A nanobody against ferrous iron transport protein A

The surface this nanobody covers on bacterial ferrous iron transport protein A spans a strand, a helix and neighbouring loops, where hydrophobic side chains lie among glutamates. Every structure and binding effect described here is computed, not measured.

Target sequence: MSNSSNSNPPVPLDTLPLGSKCRIEFFAEETESLIRLMEMGLIPGSVAVIERTAPLNSPFSLRLTGTTLAVRRDDASKVMVTLLDS

Starting nanobody: QVQLVESGGGLVQAGGSLRLSCAASGSISSLASMGWYRQAPGKERELVAAIGIVTGATYYADSVKGRFTISRDNAKNTVYLQMNSLKPEDTAVYYCAALDIGTFRFYWGQGTQVTVSS

Folding the sequences together gives this model.
């Protein structure tokens, strides 16, 4: 069993494939849309699953407990997350 | 509501070291992360290193990995950036930033100049 002694380092949300489960760690910068997402629960410590993108454009659809949030790709690149196994 | 005060910047020869400090004060109970950003003249501000307050997770930009280390003093709400093996391209104003989830705002220090001469 190859074992990394570190947890996965945080990566931008937009680098993860659909279906990934991740934990929000911090944001690389501040935007109005990210602030609104934080108000809706996208904050450090939250766990999310990347569900899918809409046909007309490609925002990330993130599933949190009890809600689903649309995150523009430009904002997703600024959300730093840890990939969670399972 | 949150004040951030940076210190430790200055002029240093290439290959040298500096240690930056950022002390947070005010209404700090809801801070979720702290980090260091830098901005060189004519360039956009970029994230250099960050630390999660709750998880302790750390992040480094590729340009500084292996040379810079972020750490936090649990008792003082102070973060540090140890900068080793400095290069002229590290020359910039370095800003401390903190994310407060009580206000949903980033707070920024005034910045500290780091100049690396060749």
């Amino acid at each position: 069993m190859s074992n990394s002694s570190n947890s996965n380092p945080p990566v931008p949300l937009d680098t993860l494939p659909l279906g990934s489960k991740c934990r929000i760690e911090f944001f690389a910068e501040e935007t109005e849309s990210l602030i609104r997402l934080m108000e809706m629960g996208l904050i450090p410590g939250s766990v999310a699953v990347i569900e899918r993108t809409a046909p007309l454009n490609s925002p990330f659809s993130l599933r949190l407990t009890g809600t689903t949030l649309a995150v523009r790709r430009d904002d997703a690149s600024k959300v730093m997350v840890t990939l969670l196994d399972s | 509501q949150v004040q951030l005060v940076e210190s430790g910047g200055g002029l240093v020869q290439a290959g040298g070291s500096l240690r930056l400090s950022c002390a947070a004060s005010g209404s700090i109970s809801s801070l979720a992360s702290m980090g260091w950003y830098r901005q060189a003249p004519g360039k956009e501000r970029e994230l250099v290193a960050a630390i999660g307050i709750v998880t302790g997770a750390t992040y480094y930009a590729d340009s500084v990995k292996g040379r810079f280390t972020i750490s936090r003093d649990n008792a003082k709400n102070t973060v540090y950036l140890q900068m080793n093996s400095l290069k002229p391209e590290d020359t910039a104003v370095y800003y401390c930033a903190a994310l407060d989830i009580g206000t949903f705002r980033f707070y920024w220090g005034q910045g500290t100049q780091v100049t690396v001469s060749s």

Residues are numbered sequentially along each chain, not by an antibody scheme. Each candidate is made from the running best, initially the starting nanobody, and compared with it.

Is binding worse or better with L99T and F104N? Both swaps lie in CDR3, the binder's third binding loop, where Leu99 touches target Phe27, Met38 and Pro44, and Phe104 rests against target Met38 and Glu39.

Prediction: Worse. No reliable binding arrangement emerges, and the swaps are dropped. Two smaller, polar side chains probably cover this largely hydrophobic patch poorly.

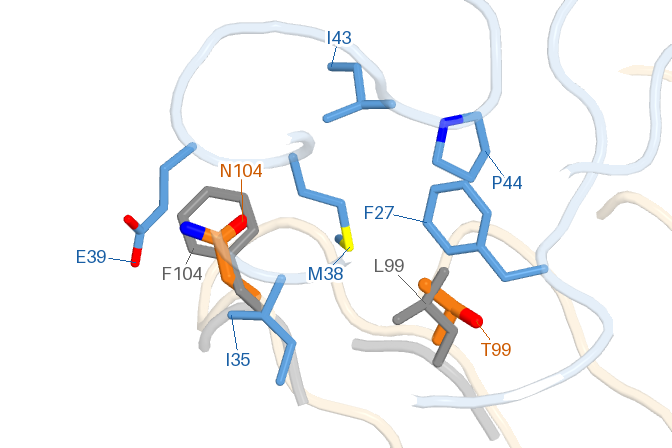
L99T and F104N near target Phe27, Met38, Glu39 and Pro44, with old side chains gray, new ones orange and target residues blue. Only one of the repeated predictions is pictured each time, with dashes for its possible hydrogen bonds; some don't hold up in repeat predictions, and the text doesn't count them.

Does the candidate with S33K and T55R retain, exceed or fall short of the running best's binding? Binder Ser33, in CDR1, grazes target Glu25 and Phe26, while Thr55, in CDR2, hydrogen-bonds to that glutamate.

Prediction: Falls far short. The binder cannot be placed with confidence. Positive charges might seem suited to a glutamate, but these long side chains may not fit.

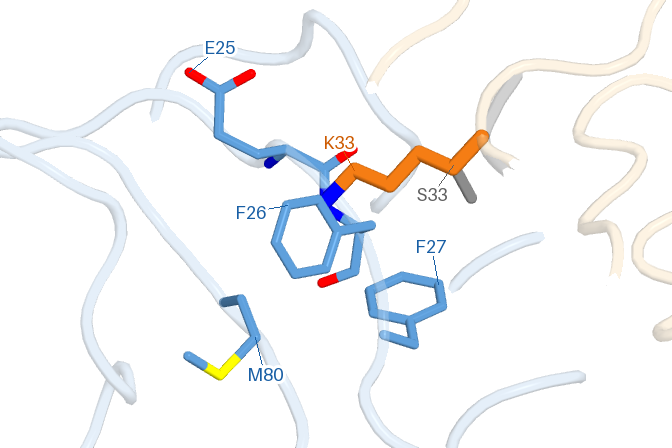
S33K, laid onto the earlier pose, beside target Glu25, Phe26, Phe27 and Met80.

After T58L, which replaces a CDR2 threonine that only brushes target Pro10, how well does the nanobody bind?

Prediction: Probably better than before, making this the running best. Leu58 lightly touches target Pro10 and Phe26, and binder Ala57 now settles against that phenylalanine. The benefit may come from how the loop sits.

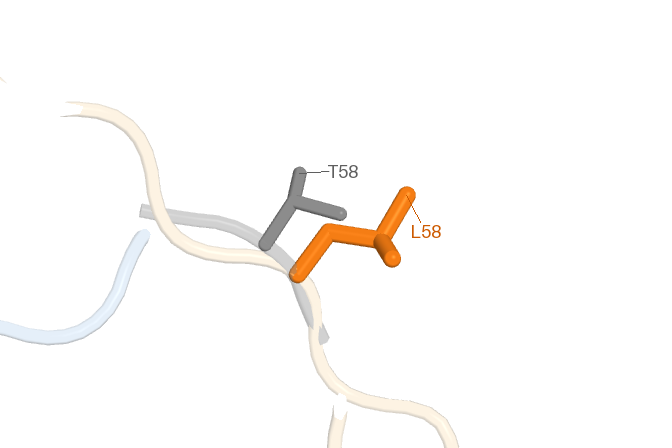
T58L, with no target residue close enough to be drawn.

Is binding worse or better with A32S, at a CDR1 alanine resting on target Pro44?

Prediction: Much worse. Ser32 still meets the same proline, so the contacts do not explain the loss. A hydroxyl may be costly to bury against that nonpolar ring.

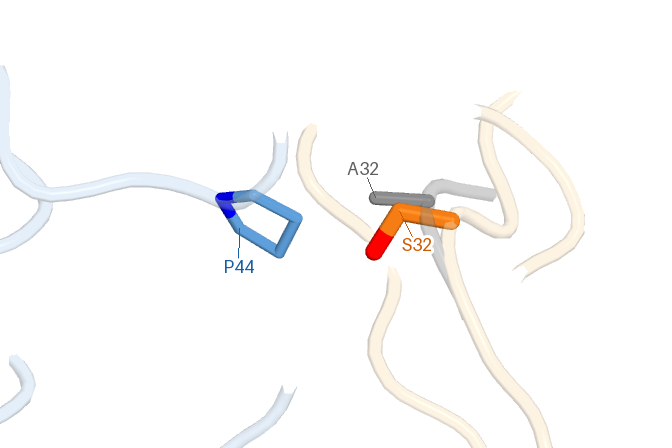
A32S beside target Pro44.

Does F104N alone retain, exceed or fall short of the running best's binding? The CDR3 phenylalanine lies against Met38 and Glu39 on the target's helix.

Prediction: Falls far short. No dependable pose is found. This single swap suggests that the helix needs a hydrophobic partner here, which asparagine's polar amide cannot supply.

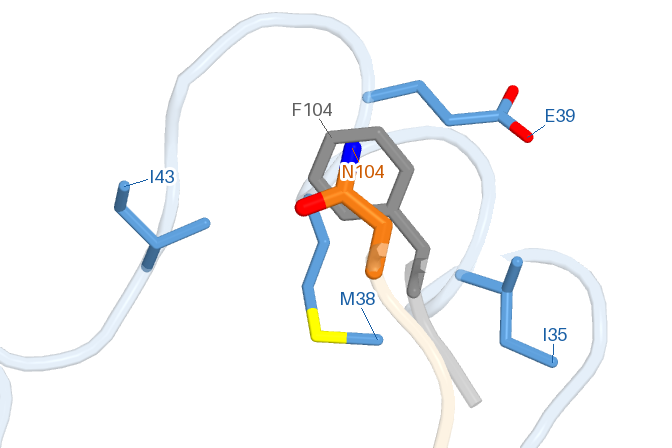
F104N near target Ile35, Met38, Glu39 and Ile43.

After A57W and Y59G in CDR2, how well does the nanobody bind? Binder Ala57 contacts target Glu25 and Phe26, and binder Tyr59 covers target Pro10, Phe26 and Met80.

Prediction: Probably far less well than before. The binder adopts a different pose, with Trp57 against target Glu39, Met40, Gly41 and Ile43, hydrogen-bonding to the glutamate's backbone. Binder Gly59 makes no lasting contact. Added bulk, the missing ring or both may undo the original fit.

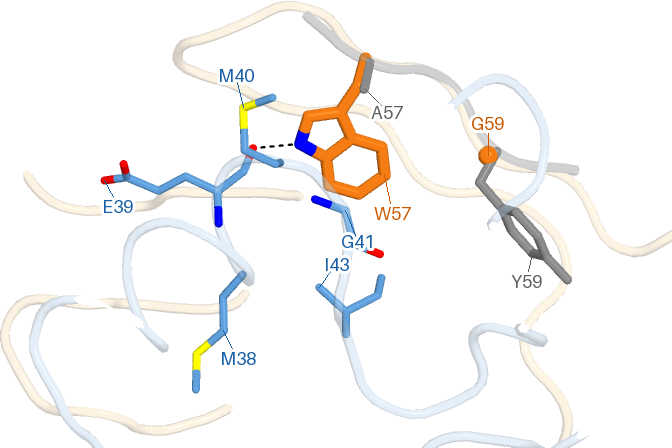
A57W and Y59G, with the old binder laid onto the new pose, near target Glu39, Met40, Gly41 and Ile43.

Is binding worse or better with Y59H and F104Q? In CDR2, Tyr59 meets target Pro10, Phe26 and Met80; in CDR3, Phe104 meets target Met38 and Glu39.

Prediction: Much worse. The binder's placement becomes uncertain. Both swaps put more polar groups against hydrophobic surface, a plausible cause, though their effects cannot be separated.

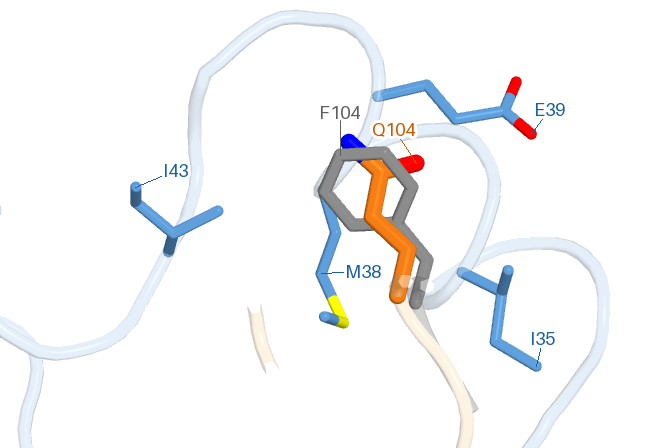
F104Q near target Ile35, Met38, Glu39 and Ile43.

Does the candidate with L58W and L99M retain, exceed or fall short of the running best's binding? Leu58 in CDR2 skims target Pro10 and Phe26, while Leu99 in CDR3 sits against target Phe27, Met38 and Pro44.

Prediction: Exceeds it, and both swaps carry forward. Trp58 lies against Ser5 and Asn6 near the target's N-terminus, its backbone hydrogen-bonding to the asparagine. Met99 keeps target Phe27 and Met38, while binder Val54 replaces Ala32 against target Pro44. The large indole's reach may explain the gain, but neither swap is isolated.

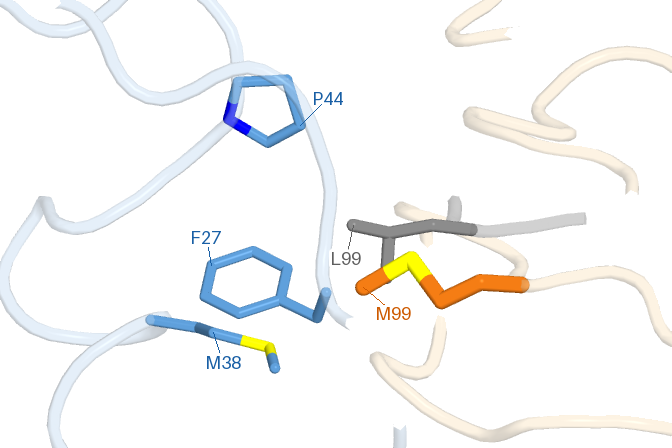
L99M beside target Phe27, Met38 and Pro44.

After F106S, how well does the nanobody bind? This CDR3 phenylalanine lies along target Phe27 through Glu30, and its backbone hydrogen-bonds to that glutamate.

Prediction: Probably less well than before. Ser106 keeps the backbone bond and adds another hydrogen bond to target Glu30, but this apparently cannot repay the loss of the ring's broad packing.

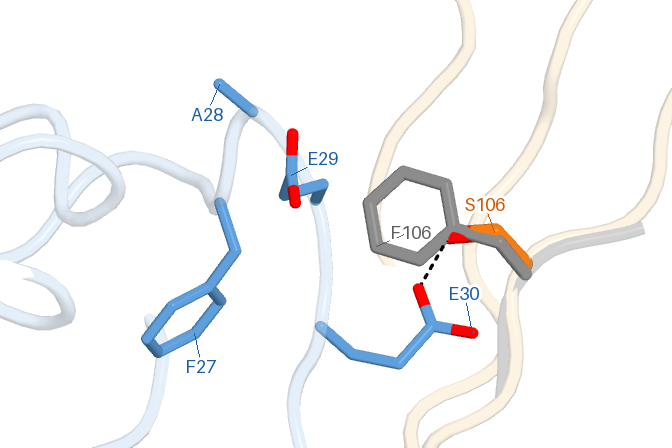
F106S beside target Phe27, Ala28, Glu29 and Glu30.

Is binding worse or better with F104N and R105Y in CDR3? Binder Phe104 contacts target Ile35, Met38 and Glu39. Its neighbour Arg105 touches that isoleucine and forms salt bridges with target Glu30 and Glu32.

Prediction: Much worse. No convincing complex emerges. F104N has already proved damaging alone in these predictions, and losing the charge pairing may add to the cost.

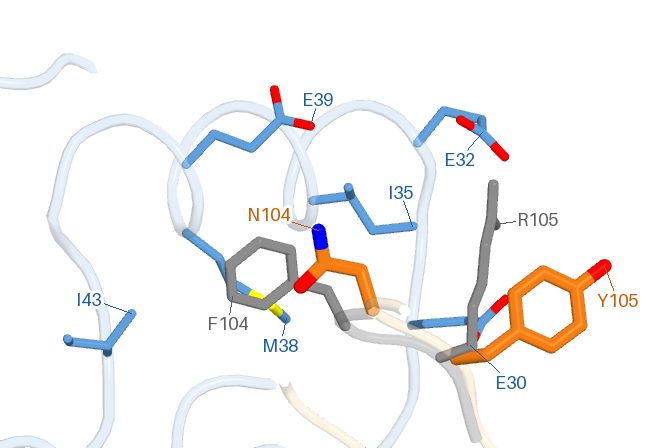
F104N and R105Y, laid onto the earlier pose, near target Glu30, Glu32, Ile35, Met38 and Glu39.

Does the candidate with W58T and F104V retain, exceed or fall short of the running best's binding? Trp58 in CDR2 holds target Ser5 and Asn6, and Phe104 in CDR3 covers target Ile35, Met38 and Glu39.

Prediction: Falls far short. The pose shifts, Thr58 merely grazes target Pro9 and Pro10, and Val104 reaches only target Met38. Shrinking both side chains probably gives up too much contact.

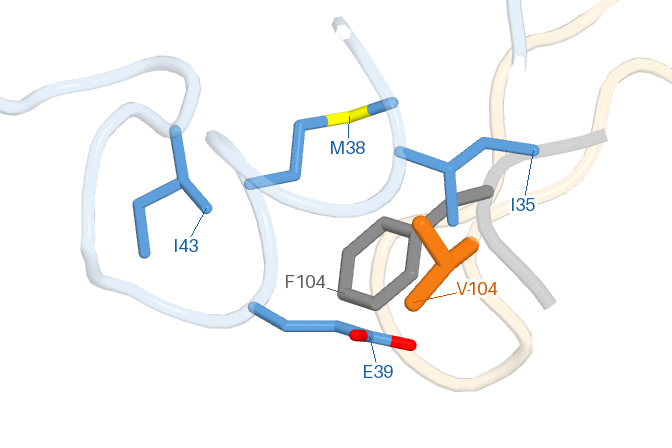
F104V near target Ile35, Met38, Glu39 and Ile43.

After W58H and F106N, how well does the nanobody bind? Binder Trp58 rests on target Ser5 and Asn6, and binder Phe106 spans target Phe27 through Glu30.

Prediction: Probably far less well than before. His58 only brushes target Pro9 and Pro10, while Asn106 touches and hydrogen-bonds to target Glu30 alone. The smaller polar groups seem unable to replace two broad aromatic surfaces.

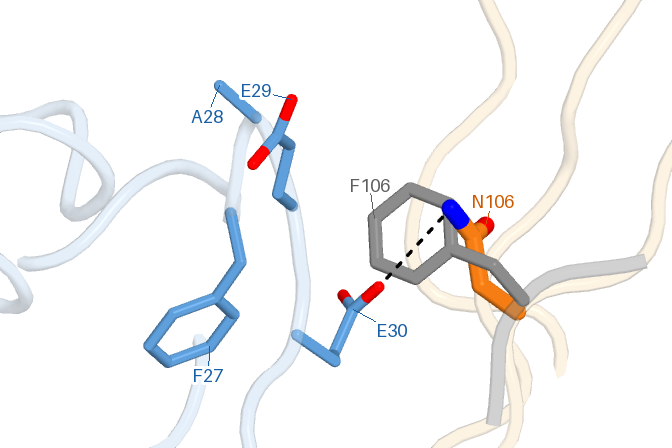
F106N beside target Phe27, Ala28, Glu29 and Glu30.

Is binding worse or better with W58T and F104L? These replace the binder's rings against target Ser5 and Asn6 and against target Ile35, Met38 and Glu39, respectively.

Prediction: Much worse. The binder has no trustworthy placement. Leucine preserves hydrophobic character, so suspicion falls on losing Trp58, a feature shared with the previous two candidates, though not tested alone.

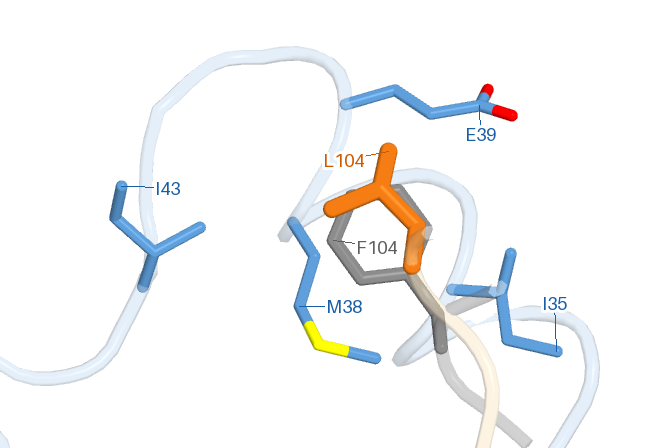
F104L near target Ile35, Met38, Glu39 and Ile43.

Does the candidate with T55H and F106Y retain, exceed or fall short of the running best's binding? Thr55 in CDR2 touches and hydrogen-bonds to target Glu25, and Phe106 in CDR3 lines target Phe27 through Glu30.

Prediction: Falls far short. With no reliable pose, the cause is unclear. Histidine may miss threonine's hydrogen bond, or tyrosine's extra hydroxyl may lack room.

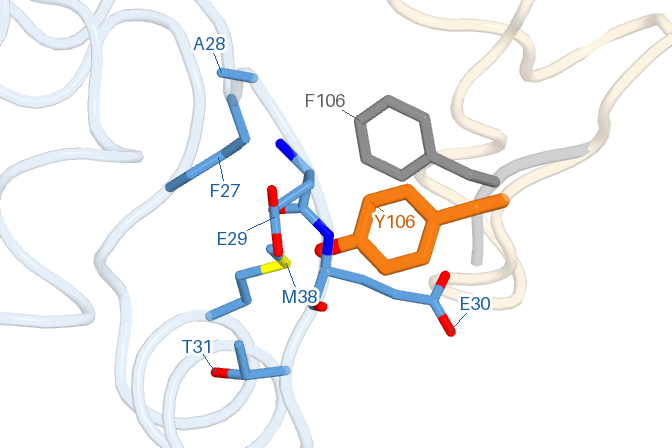
F106Y, laid onto the earlier pose, near target Phe27 through Thr31 and Met38.

After G52I and A57Y in CDR2, how well does the nanobody bind? Binder Gly52 scarcely reaches target Glu25, while binder Ala57 sits against it.

Prediction: Probably far less well than before. Ile52 contacts target Glu25 and Phe26, and Tyr57 contacts target Glu25 and Thr82, but binder Thr55 loses its hydrogen bond. The added bulk may crowd the glutamate and deprive it of a polar partner.

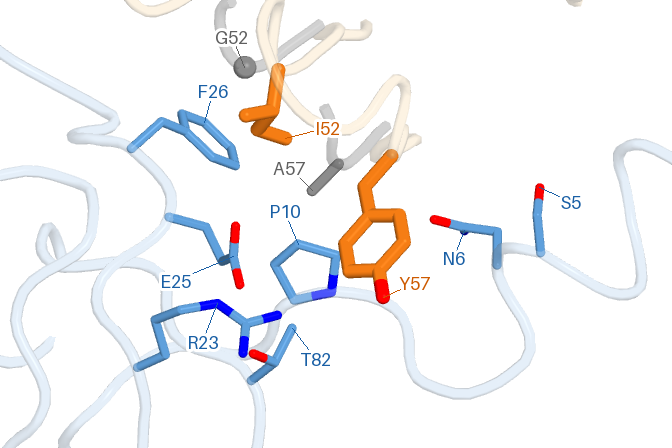
G52I and A57Y near target Arg23, Glu25, Phe26 and Thr82.

Is binding worse or better with T55K and Y59L in CDR2? Binder Thr55 hydrogen-bonds to target Glu25, and binder Tyr59 leans on target Phe26 and Met80.

Prediction: Much worse. No clear binding arrangement results. Lysine, like arginine earlier, may be too long to stand in for threonine, although losing the tyrosine ring could also contribute.

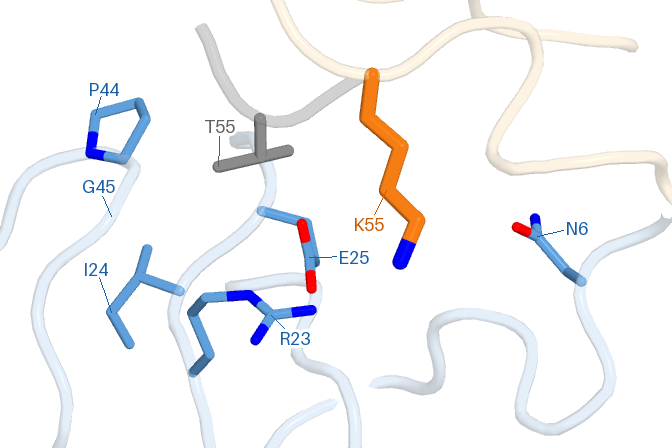
T55K, laid onto the earlier pose, near target Arg23, Ile24, Glu25 and Pro44.

Does the candidate with M99V and F104L retain, exceed or fall short of the running best's binding? In CDR3, Met99 touches target Phe27 and Met38, and Phe104 touches target Ile35, Met38 and Glu39.

Prediction: Exceeds it, and becomes the running best. In a shifted pose, Val99 meets target Met38 and Pro44, and Leu104 meets target Glu39. Binder Ala32 regains target Pro44 from binder Val54, and binder Ser33 regains target Phe26. The smaller, still hydrophobic pair may let CDR1 settle closer.

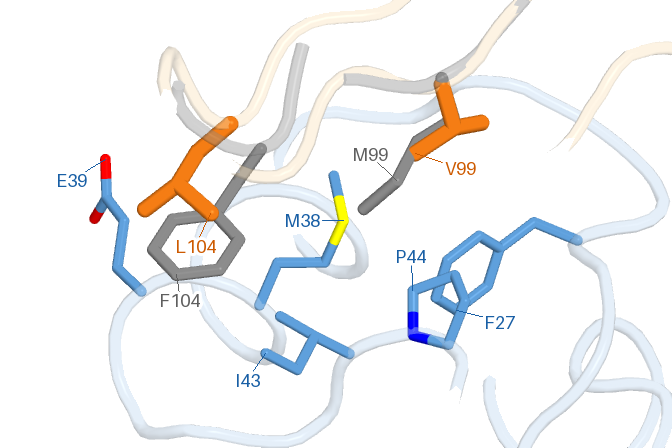
M99V and F104L, with the old binder laid onto the new pose, near target Phe27, Met38, Glu39 and Pro44.

After G56P and L104I, how well does the nanobody bind? Gly56 in CDR2 has no consistent target contact, and Leu104 in CDR3 rests on target Glu39.

Prediction: Probably better than before, so both swaps are kept. Pro56 grazes target Arg23, and binder Val54 returns to target Pro44. Ile104 contacts target Glu39 and Met38, while binder Val99 and Phe106 leave that methionine. Proline may stiffen the loop, and isoleucine's branching may suit the helix; either could be responsible.

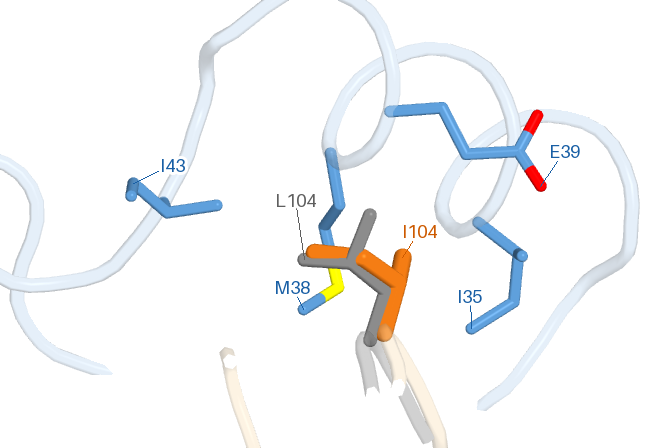
L104I near target Ile35, Met38, Glu39 and Ile43.

Is binding worse or better with I51Y and Y59L in CDR2? Binder Ile51 just brushes target Phe26, and binder Tyr59 covers target Pro10, Phe26 and Met80.

Prediction: Worse. Both new residues keep their predecessors' partners, while binder Thr55 loses its packing against target Glu25. The contacts explain little, though leucine may fill the site less well than a flat ring.

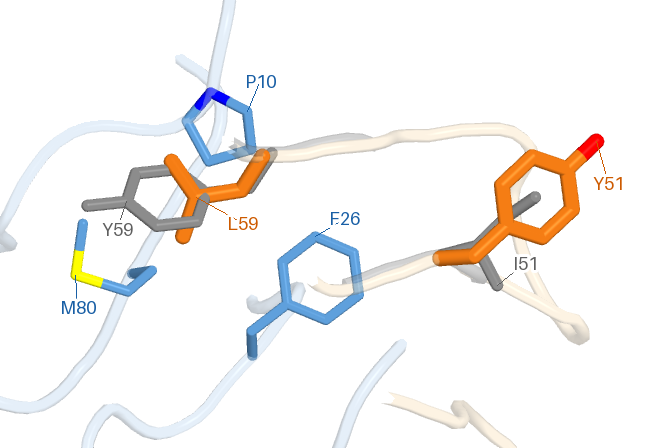
I51Y and Y59L near target Pro10, Phe26 and Met80.

The overall best design carries G56P, T58W, L99V and F104I relative to the start. It is predicted to bind far better than the starting nanobody, with a confidently modelled interface.

Final sequence: QVQLVESGGGLVQAGGSLRLSCAASGSISSLASMGWYRQAPGKERELVAAIGIVTPAWYYADSVKGRFTISRDNAKNTVYLQMNSLKPEDTAVYYCAAVDIGTIRFYWGQGTQVTVSS

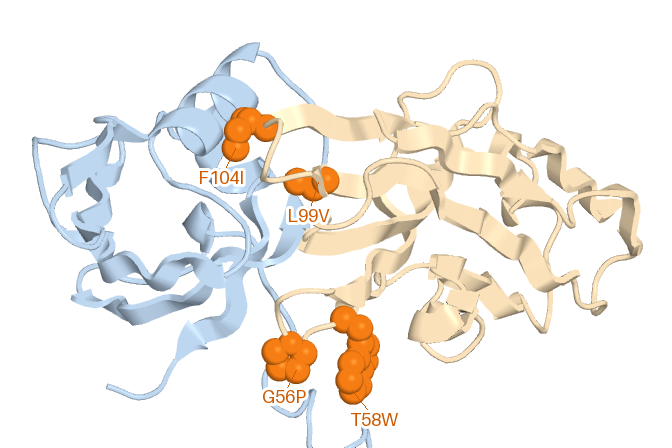
The whole final complex, with the target pale blue, the binder pale orange and side chains that differ from the start as orange spheres.

The predictions favor a binder that covers the target's hydrophobic patches with closely fitting side chains. Around target Met38, Glu39, Ile43 and Pro44, that means nonpolar residues at binder positions 99, 101 and 104, with valine and two isoleucines in the best combination tried. Aromatic rings appear in three other places: Trp58 against target Ser5 and Asn6, Tyr59 against target Pro10, Phe26 and Met80, and Phe106 against target Phe27, Glu30 and Ile35. Of these rings, only Phe106 is tested by a single swap.

The predictions also favor keeping binder Ala32 against target Pro44, and small binder residues around target Glu25: Gly52, Ala57 and the hydrogen-bonding Thr55. Framework Tyr37 and Trp108, never varied, add hydrogen bonds to the target's Phe27 backbone and Glu30, respectively. The changes to avoid, on this computed evidence, are polar replacements at binder positions 32, 104 and 106, combinations that remove Trp58 or Tyr59, and bulky side chains near target Glu25, even when their charge looks complementary.